Target, an HPt domain-containing protein from Cyanophyceae: MSQDQEWLVRLQFLEEAQEYLSTMESELLGLSSKGVTQEGYNSILRAAHSIKGGSALMGFAELSQVAHRLEDFFKVLRAGSSS
Starting binder, a nanobody: QVQLVESGGGSVQAGGSLRLSCAASGNTSSLKAMGWFRQAPGKEREGVAALFTGDGTTYYADSVKGRFTVSLDNAKNTVYLQMNSLKPEDTALYYCAAAERSSRLLTLDPLVYQYWGQGTQVTVSA

This is the structural model for those sequences.
């Protein structure tokens, strides 16, 4: 893969990661007024998983570690909020 | 909310062909990725083929490249999996899946997909 192609793949991943972060923010901003539903937690976890996996593949090790910790954290929150 | 219904599974001899269909209904305009997964007895679910609805880019597992083709009919909201040169190893329950967010690096990872069909059985005899 050329340097230009590798850079484009990284930029595309970062754009996707921004969308996933926006999804997480949107779910969390509703927390105080309506809480987070089970589907909301699932959406957050898919976002964290996507960022973790993509970051690892792109060599963004610190971002991958942060996403991994967020994934673990929201797994706990989802389990504690189930009714 | 999106519903996915697979069809087209069946039994075929090795070397044969089948075409699977997956009809999507509900809020289908929000979908950015659709694909096919399979699970053989005693094995984990694995990605087979997927596409992005925006630009039509396709992705394939190495085990099916050159034999399987995924395609989308936007007018019918239906994704297809054309399976040629089938092998006994292709025997599995095949699932259609869809997502509202793209994960281009993880297109064949089932954990990034949010909607799933019930599955259609494909059996390939020697």
């Amino acid at each position: 893969m050329s340097q230009d192609q590798e850079w484009l793949v990284r930029l595309q991943f970062l754009e996707e990661a921004q969308e996933y972060l926006s999804t997480m923010e949107s779910e969390l901003l509703g927390l105080s007024s309506k809480g987070v539903t089970q589907e909301g937690y699932n959406s957050i976890l898919r976002a964290a998983h996507s960022i973790k996996g993509g970051s690892a593949l792109m060599g963004f090790a610190e971002l991958s570690q942060v996403a991994h910790r967020l994934e673990d954290f929201f797994k706990v929150l989802r389990a504690g909020s189930s009714s | 909310q999106v519903q996915l219904v697979e069809s087209g599974g069946g039994s075929v001899q090795a070397g044969g062909s089948l075409r699977l269909s997956c009809a999507a209904s509900g809020n289908t305009s929000s979908l950015k990725a659709m694909g096919w997964f399979r699970q053989a007895p005693g094995k984990e679910r694995e990605g087979v083929a997927a596409l992005f609805t925006g630009d039509g880019t396709t992705y394939y597992a190495d085990s099916v490249k050159g034999r399987f083709t995924v395609s989308l009919d936007n007018a019918k909201n239906t994704v297809y999996l054309q399976m040629n040169s089938l092998k006994p190893e292709d025997t599995a329950l095949y699932y259609c899946a869809a997502a509202e967010r793209s994960s281009r690096l993880l297109t064949l990872d089932p954990l990034v997909y949010q909607y799933w069909g019930q599955g259609t059985q494909v059996t390939v005899s020697a």

HPt domains are small helical proteins that relay phosphoryl groups through a histidine. The binder contacts two helical stretches of this one. The first offers Phe13, Glu16, Glu19, Tyr20 and Thr23, a mix of acidic and aromatic side chains. The second offers Arg46, His49, Ser50, Gly53, Gly54 and Met58, where small residues leave room between larger ones. Nearly all the binder's contacts come from CDR3, with Lys32 of CDR1 adding a salt bridge to Glu19. Within CDR3, Arg101, Ser102 and Arg104 face the first stretch, Leu105 reaches Phe13, Gly54 and Met58, Leu106 lies on Ser50 and Gly53, and Asp109, Leu111 and Gln114 meet His49 and Arg46. Residues are numbered sequentially along each chain, not by an antibody scheme. Each effect reported here is read from a structure prediction model's score for the interface; the structures too are computed, and nothing is measured. Each step edits the template, meaning the best design so far.

Step 1 combines K32N in CDR1 with D109N in CDR3. In the template, Lys32 forms a salt bridge with the target's Glu19, and Asp109 hydrogen-bonds to His49 and packs against it. Predicted affinity is much lower, and the template stays as it is. The model finds no reliable placement for the variant, so its new contacts cannot be read. A likely contributor is charge: asparagine is neutral and cannot pair with Glu19 as lysine does. The two edits are not separated.

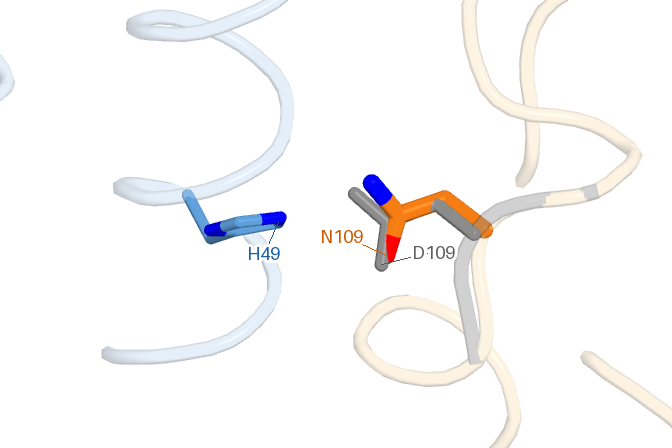
Close-up of D109N beside the target's His49, with the variant laid onto the earlier design's pose; the old side chain is gray, the new one orange and the target residue blue. Each close-up shows one of several predicted models, with close polar atoms joined by dashes; a bond that most other predictions lack is treated as absent in the text.

Step 2 pairs S102A with L106F, both in CDR3. Ser102 hydrogen-bonds to Glu16 through its side chain and to Tyr20 through its backbone, while Leu106 sits against Ser50 and Gly53. The pair is predicted to impair binding strongly, and the template is kept. Again the prediction does not settle on a pose. Phenylalanine is bulkier than leucine and may not fit against Ser50 and Gly53, though the alanine could share the blame.

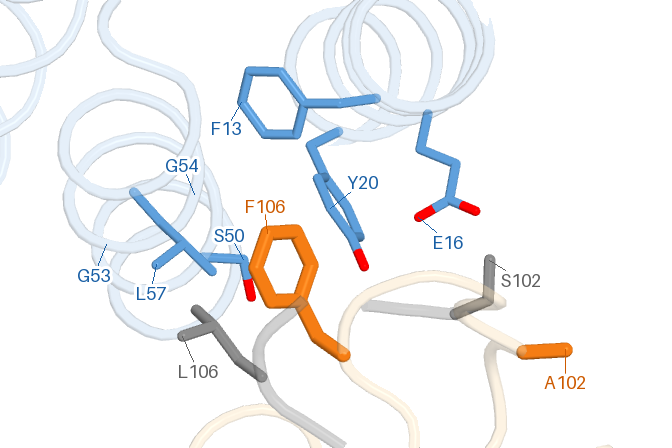
Close-up of L106F and S102A with the target's Phe13, Glu16, Tyr20, Ser50, Gly53, Gly54 and Leu57.

Step 3 makes three CDR3 edits: R101Y, L105M and L106E. Arg101 packs on Tyr20 and hydrogen-bonds to Thr23; Leu105 fills the space by Phe13, Gly54 and Met58; Leu106 covers Ser50 and Gly53. Together the edits are predicted to be very harmful, so the template does not change. No trustworthy arrangement emerges. The most obvious suspect is L106E, which swaps a nonpolar side chain for a charged one at a packed position, but the step does not isolate it.

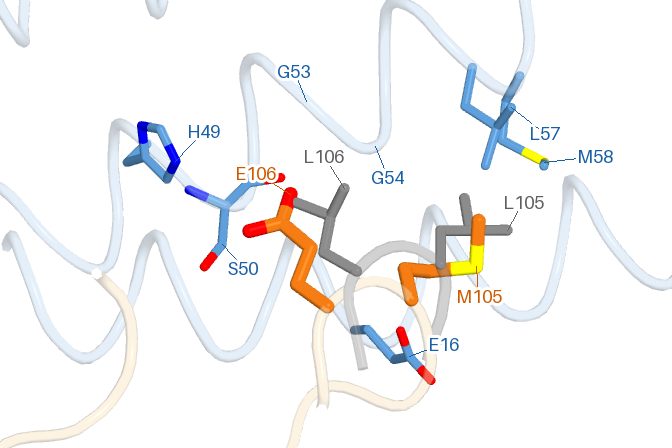
Close-up of L105M and L106E with the target's Glu16, His49, Ser50, Gly53, Gly54, Leu57 and Met58.

Step 4 joins R101L to L111Q. Arg101 touches Tyr20 and Thr23 as before, and Leu111 rests on His49 without a hydrogen bond. Predicted affinity is higher, and both edits enter the template. Leu101 now packs on Glu19, Tyr20 and Thr23, giving up the hydrogen bond to Thr23. Gln111 still packs on His49 and also hydrogen-bonds to it. That added bond, which leucine's side chain cannot make, plausibly helps; how much each edit contributes is unknown.

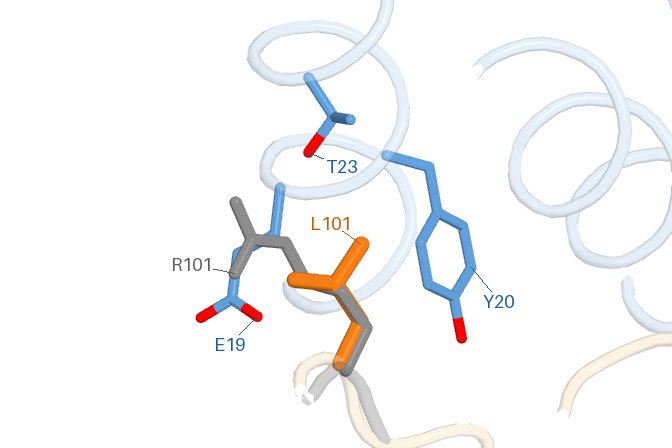
Close-up of R101L with the target's Glu19, Tyr20 and Thr23.

Step 5 tries L101G with D109F. Leu101 packs on Glu19, Tyr20 and Thr23, and Asp109 both hydrogen-bonds to His49 and lies against it. The combination is predicted to impair binding severely; the template stands. The model gives no dependable pose. Glycine has no side chain to replace leucine's packing, which probably matters, although the loss of Asp109 is mixed into the same result.

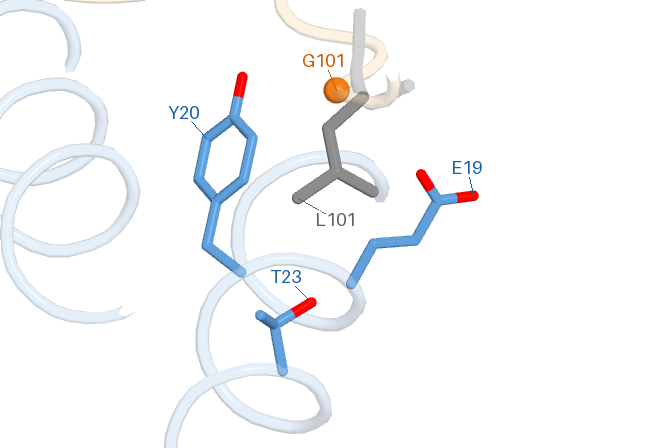
Close-up of L101G with the target's Glu19, Tyr20 and Thr23, the variant laid onto the earlier design's pose.

Step 6 brings K32R, S102V and Q114R. Lys32 holds its salt bridge with Glu19, Ser102 hydrogen-bonds to Glu16 and, by its backbone, to Tyr20, and Gln114 packs on Arg46. This set is predicted to improve binding, and all three edits join the template. Arg32 keeps the salt bridge with Glu19. Val102 has only slight contact with Tyr20, but neighboring Ser103 now hydrogen-bonds to Glu16 and, through its backbone, to Tyr20, in place of its former hydrogen bond to Tyr20. Leu101 no longer reaches Thr23. Arg114 packs on Glu39 and Arg46 and forms a salt bridge with Glu39. This new pairing of opposite charges may outweigh the like charge of nearby Arg46, but the three edits are not tested apart.

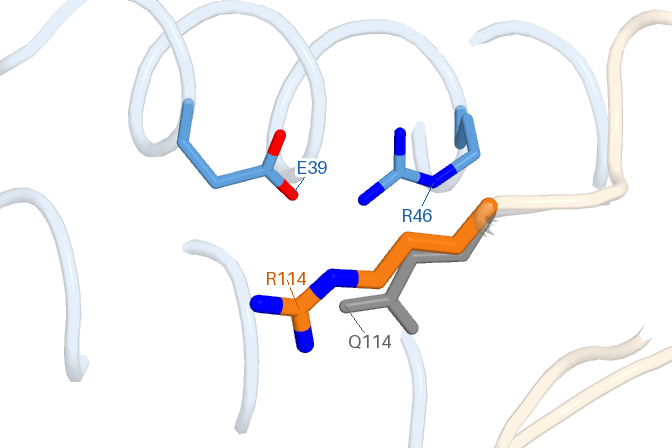
Close-up of Q114R with the target's Glu39 and Arg46.

Step 7 applies S103T, L106W and Q111I. Ser103 hydrogen-bonds to Glu16 and, by its backbone, to Tyr20; Leu106 packs on Ser50 and Gly53; Gln111 hydrogen-bonds to His49 and packs there. Predicted affinity falls a long way, and the template is unchanged. The pose is too uncertain to interpret. Isoleucine's side chain cannot hydrogen-bond to His49 as glutamine's does, a probable cost, but the other two edits may weigh as much or more.

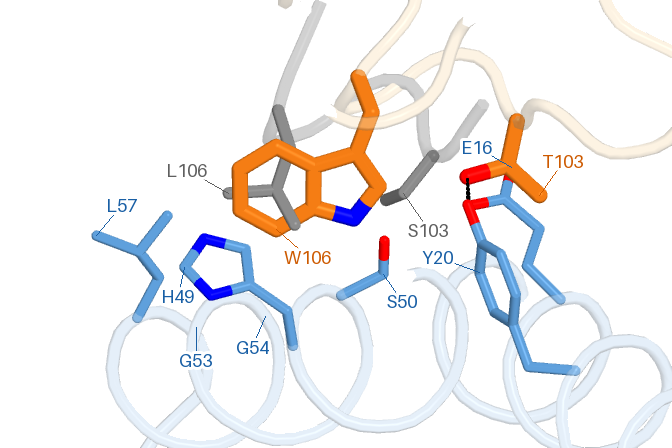
Close-up of L106W and S103T with the target's Glu16, Tyr20, His49, Ser50, Gly53, Gly54 and Leu57.

Step 8 tests L101I with L105H. Leu101 packs on Glu19 and Tyr20, and Leu105 on Phe13, Gly54 and Met58. The outcome is a much lower predicted affinity, so neither edit is carried forward. This time the pose is readable. Ile101 keeps both packing contacts and adds a backbone hydrogen bond to Tyr20. His105 touches Leu57 and Met58 but leaves Phe13 and Gly54. Elsewhere, Arg104 loses its backbone hydrogen bond to Glu16, and Arg114 no longer packs on Glu39. Histidine is more polar than leucine, which probably suits this largely nonpolar spot less well.

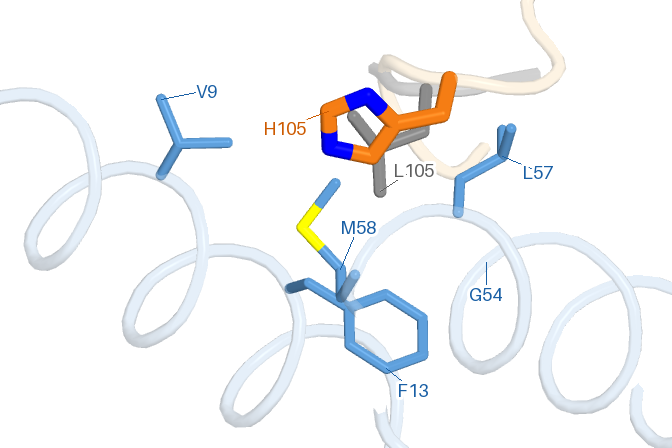
Close-up of L105H with the target's Val9, Phe13, Gly54, Leu57 and Met58.

Step 9 pairs S103T with T107S. Ser103 makes its side-chain hydrogen bond to Glu16 and its backbone hydrogen bond to Tyr20, while Thr107 has no lasting contact with the target. The pair is predicted to be helpful, and both edits are kept in the template. Thr103 retains both hydrogen bonds and now packs on Tyr20 as well; Ser107 still touches nothing steadily. Threonine's extra methyl group likely supplies the new packing. Since S103T is also part of step 7, that failure need not count against threonine here.

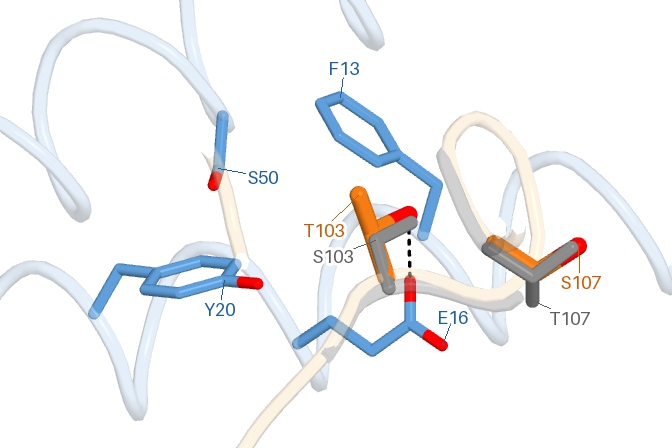
Close-up of S103T and T107S with the target's Phe13, Glu16, Tyr20 and Ser50.

Step 10 returns to L101I, now with R104A. Leu101 packs on Glu19 and Tyr20, and Arg104 gives Glu16 a backbone hydrogen bond. The pair is predicted to be strongly harmful, and the template remains. Ile101 packs on the same two residues as leucine did, whereas Ala104 makes only faint contact with Glu16. Losing the hydrogen bond at 104 is the clearest change and may explain part of the drop, but isoleucine is not cleared by this.

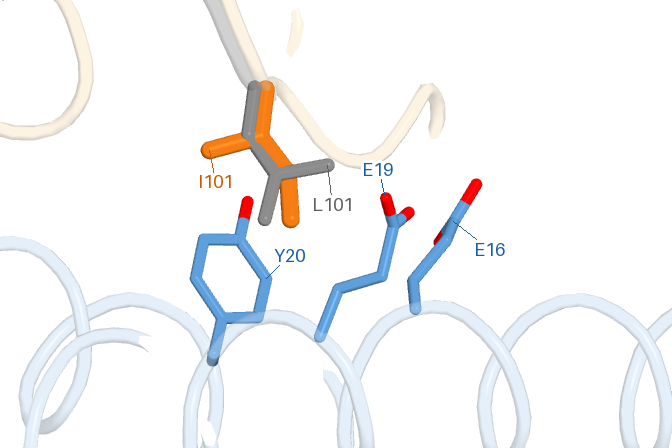
Close-up of L101I with the target's Glu16, Glu19 and Tyr20.

Step 11 sets L101K beside R104S. The residues replaced are Leu101, packed on Glu19 and Tyr20, and Arg104, with its backbone hydrogen bond to Glu16. Binding is predicted to be impaired, plainly though less drastically than in step 10, and the template is retained. Lys101 forms a salt bridge with Glu19 and packs on Tyr20. Yet Arg32 loses its own salt bridge with Glu19, Thr103 stops packing on Tyr20, and Ser104 has no steady contact. The new lysine seems to replace an existing charge pair rather than add one.

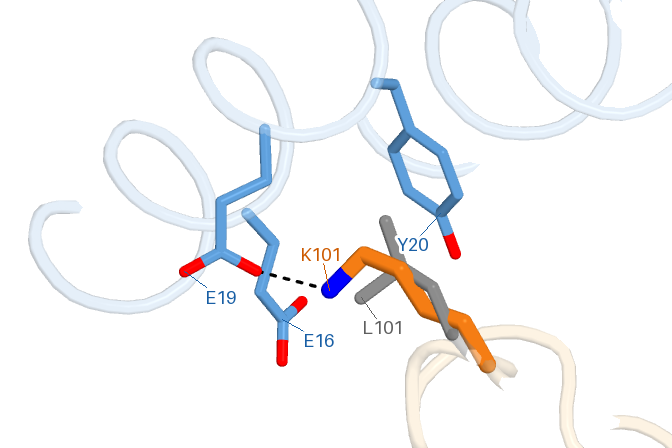
Close-up of L101K with the target's Glu16, Glu19 and Tyr20.

Step 12 combines L101K with L106I. Leu101 lies on Glu19 and Tyr20; Leu106 lies on Ser50 and Gly53. Predicted affinity is far lower, and the template holds. Lys101 makes a salt bridge with Glu19, packs on Tyr20 and adds a backbone hydrogen bond to it. Ile106 packs on the same residues as leucine, and Leu105 gains contact with Val9. The one listed loss is Thr103's packing on Tyr20. These contacts do not account for so large a drop.

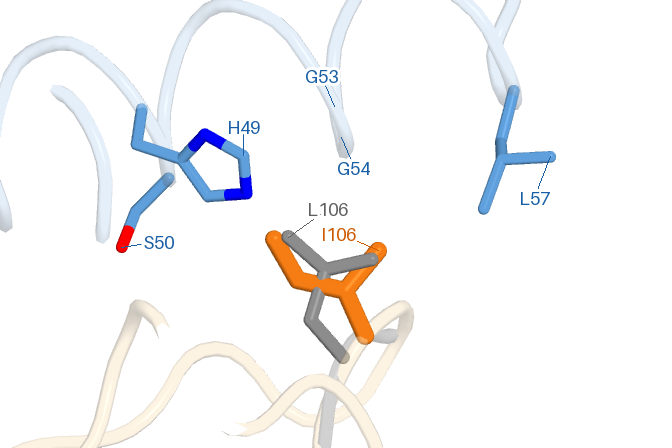
Close-up of L106I with the target's His49, Ser50, Gly53, Gly54 and Leu57.

Step 13 changes neighbors, T103V and R104K. Thr103 hydrogen-bonds to Glu16, packs on Tyr20 and gives that residue a backbone hydrogen bond; Arg104 offers its backbone to Glu16. The edits are predicted to be very harmful, and the template is not replaced. Val103 packs on Phe13 and Tyr20 but makes neither hydrogen bond. Lys104 has weak contact with Gln12 and Glu16. Leu101 gains a backbone hydrogen bond to Tyr20, while Leu105 loses Phe13 and Gly54. Valine is close to threonine in size but lacks its hydroxyl, so the missing bond to Glu16 is a likely factor.

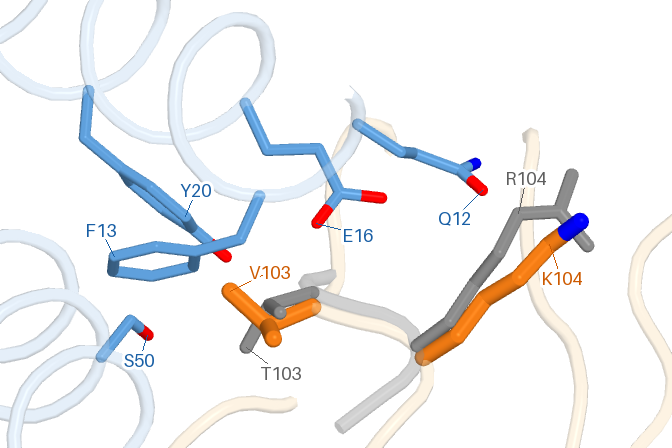
Close-up of T103V and R104K with the target's Gln12, Phe13, Glu16, Tyr20 and Ser50.

Step 14 introduces L105F and Y113E. Leu105 packs on Phe13, Gly54 and Met58, and Tyr113 only grazes Arg46. Binding is predicted to suffer badly, and the template is left alone. No settled pose is available. The bulk of phenylalanine's ring may be too much for the space leucine fills, though the part played by Glu113 is unresolved.

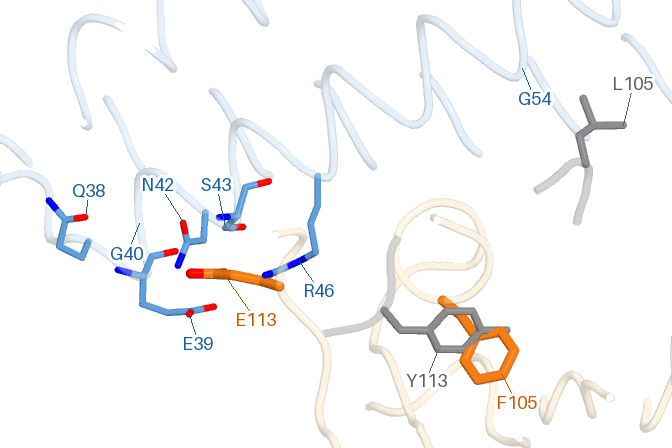
Close-up of L105F and Y113E with the target's Gln38, Glu39, Gly40, Asn42, Ser43, Arg46 and Gly54, the variant laid onto the earlier design's pose.

Step 15 puts L101N, L105I and R114I together. Leu101 packs on Glu19 and Tyr20, Leu105 on Phe13, Gly54 and Met58, and Arg114 on Arg46 while forming its salt bridge with Glu39. Predicted affinity is much lower; the template persists. Asn101 gains side-chain hydrogen bonds to Glu19 and to the backbone of Glu16, keeps leucine's packing, and adds a backbone hydrogen bond to Tyr20. Thr103 packs on Glu16, and Arg104 gains a salt bridge with it. Ile105 touches Gly54, Leu57 and Met58 but not Phe13, and Ile114 keeps only Arg46. Uncharged isoleucine cannot pair with Glu39, a loss the new polar contacts apparently do not repay.

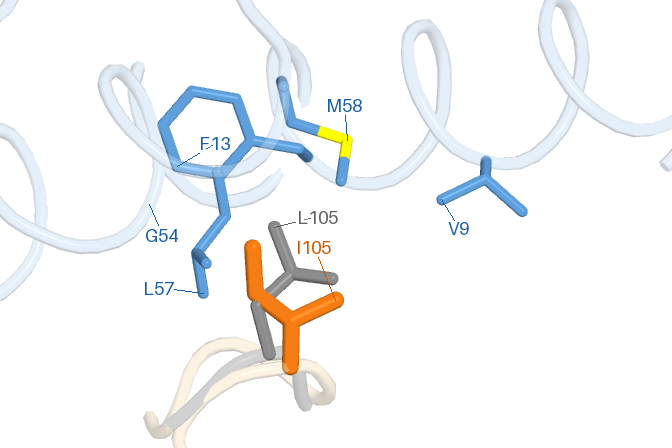
Close-up of L105I with the target's Val9, Phe13, Gly54, Leu57 and Met58.

Step 16 consists of L106S and R114N. Leu106 covers Ser50 and Gly53, and Arg114 pairs with Glu39 beside Arg46. The edits are predicted to impair binding greatly, and the template carries on. The variant has no reliable pose. Serine is smaller and more polar than leucine, so it probably fills the space at Ser50 and Gly53 poorly; the loss of Arg114 is a second possible cause.

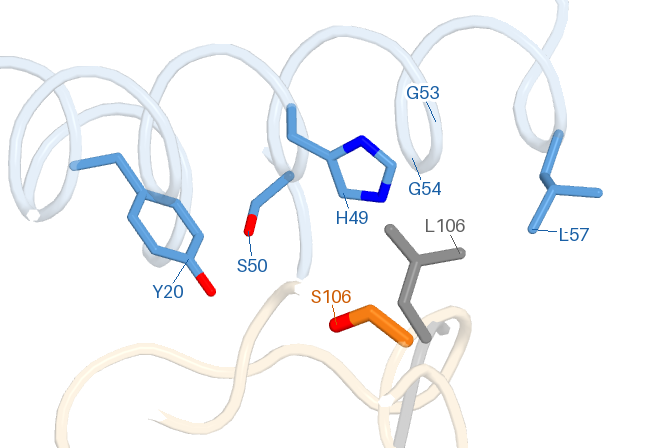
Close-up of L106S with the target's Tyr20, His49, Ser50, Gly53, Gly54 and Leu57, the variant laid onto the earlier design's pose.

Step 17 replaces two arginines, through R32F and R114Y. Arg32 forms a salt bridge with Glu19, and Arg114 forms one with Glu39 while packing on Arg46. Predicted affinity drops sharply, and both arginines stay in the template. The new contacts cannot be judged, as the model commits to no pose. Neither aromatic replacement carries a positive charge to pair with these glutamates, which probably hurts.

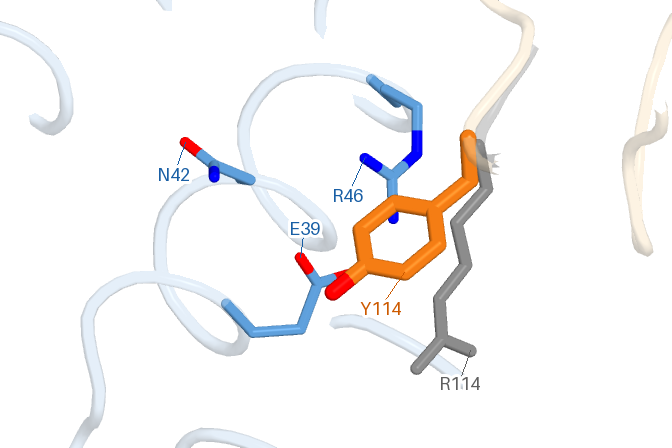
Close-up of R114Y with the target's Glu39, Asn42 and Arg46, the variant laid onto the earlier design's pose.

Step 18 swaps in L101R and V102K. Leu101 packs on Glu19 and Tyr20, whereas Val102 makes only marginal contact with Glu16 and Tyr20. The pair is predicted to be severely harmful, and the template is unchanged. Arg101 packs on Tyr20 alone, and Lys102 gives Tyr20 a backbone hydrogen bond. Thr103 hydrogen-bonds to Tyr20 but loses both its bond to Glu16 and its backbone bond to Tyr20. Arg104 packs on Gln12 and Glu16, and Arg32 loses its salt bridge with Glu19. Two more positive charges close to Arg32 may repel it and disturb that pairing.

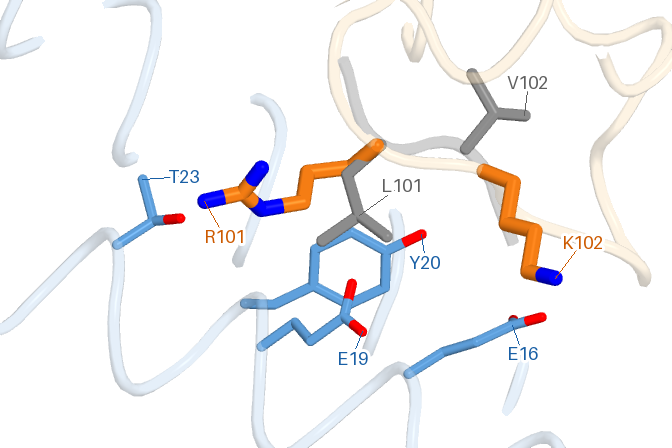
Close-up of L101R and V102K with the target's Glu16, Glu19, Tyr20 and Thr23.

The best design is therefore the template from step 9, carrying K32R, R101L, S102V, S103T, T107S, L111Q and Q114R. Its predicted affinity is far higher than that of the starting binder, and its modelled interface is confident. Whether it binds in reality is unknown.

Final binder: QVQLVESGGGSVQAGGSLRLSCAASGNTSSLRAMGWFRQAPGKEREGVAALFTGDGTTYYADSVKGRFTVSLDNAKNTVYLQMNSLKPEDTALYYCAAAELVTRLLSLDPQVYRYWGQGTQVTVSA

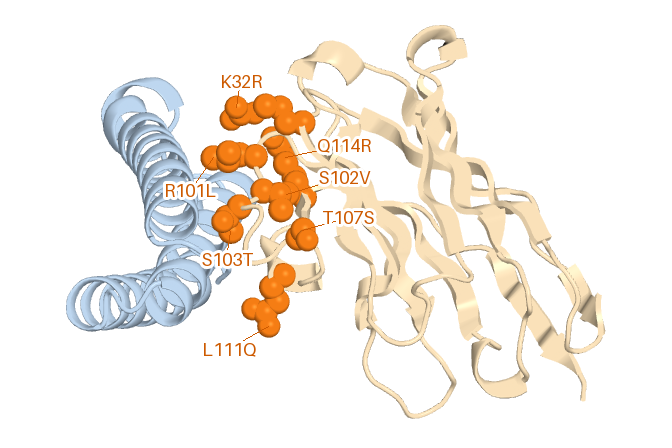
The whole final complex, with the target in pale blue, the binder in pale orange and the side chains that differ from the start shown as orange spheres.

What the predictions favor is a binder that matches each part of this site in kind. Every step changes more than one residue, so these lessons describe patterns rather than proven single effects.

Toward the first helical stretch, position 32 favors a positive charge for Glu19; both neutral replacements occur in failed steps. Position 101 favors leucine, packed on Glu19 and Tyr20. Lysine and asparagine gain polar contacts there, yet no step containing them improves the design. Position 103 favors threonine, which combines a hydrogen bond to Glu16 with packing on Tyr20. Position 104 is best left as arginine, since alanine, serine and lysine all appear in losing pairs and all lose its backbone hydrogen bond to Glu16. Position 102 contributes little direct contact in the final design, where valine is accepted.

Between the stretches, leucine at 105 suits Phe13, Gly54 and Met58, and leucine at 106 suits Ser50 and Gly53. Larger, charged or more polar side chains at these positions all come with large predicted losses, and so does isoleucine, for reasons the contacts do not make clear.

At the second stretch, Asp109 and Gln111 both hydrogen-bond to His49 and are worth keeping. Position 114 favors arginine, which pairs with Glu39 despite the nearby Arg46. The main things to avoid are bulk or charge at 105 and 106, the loss of positive charge at 32 and 114, and additional positive charge at 101 and 102, where it can disturb the salt bridge that Arg32 already makes.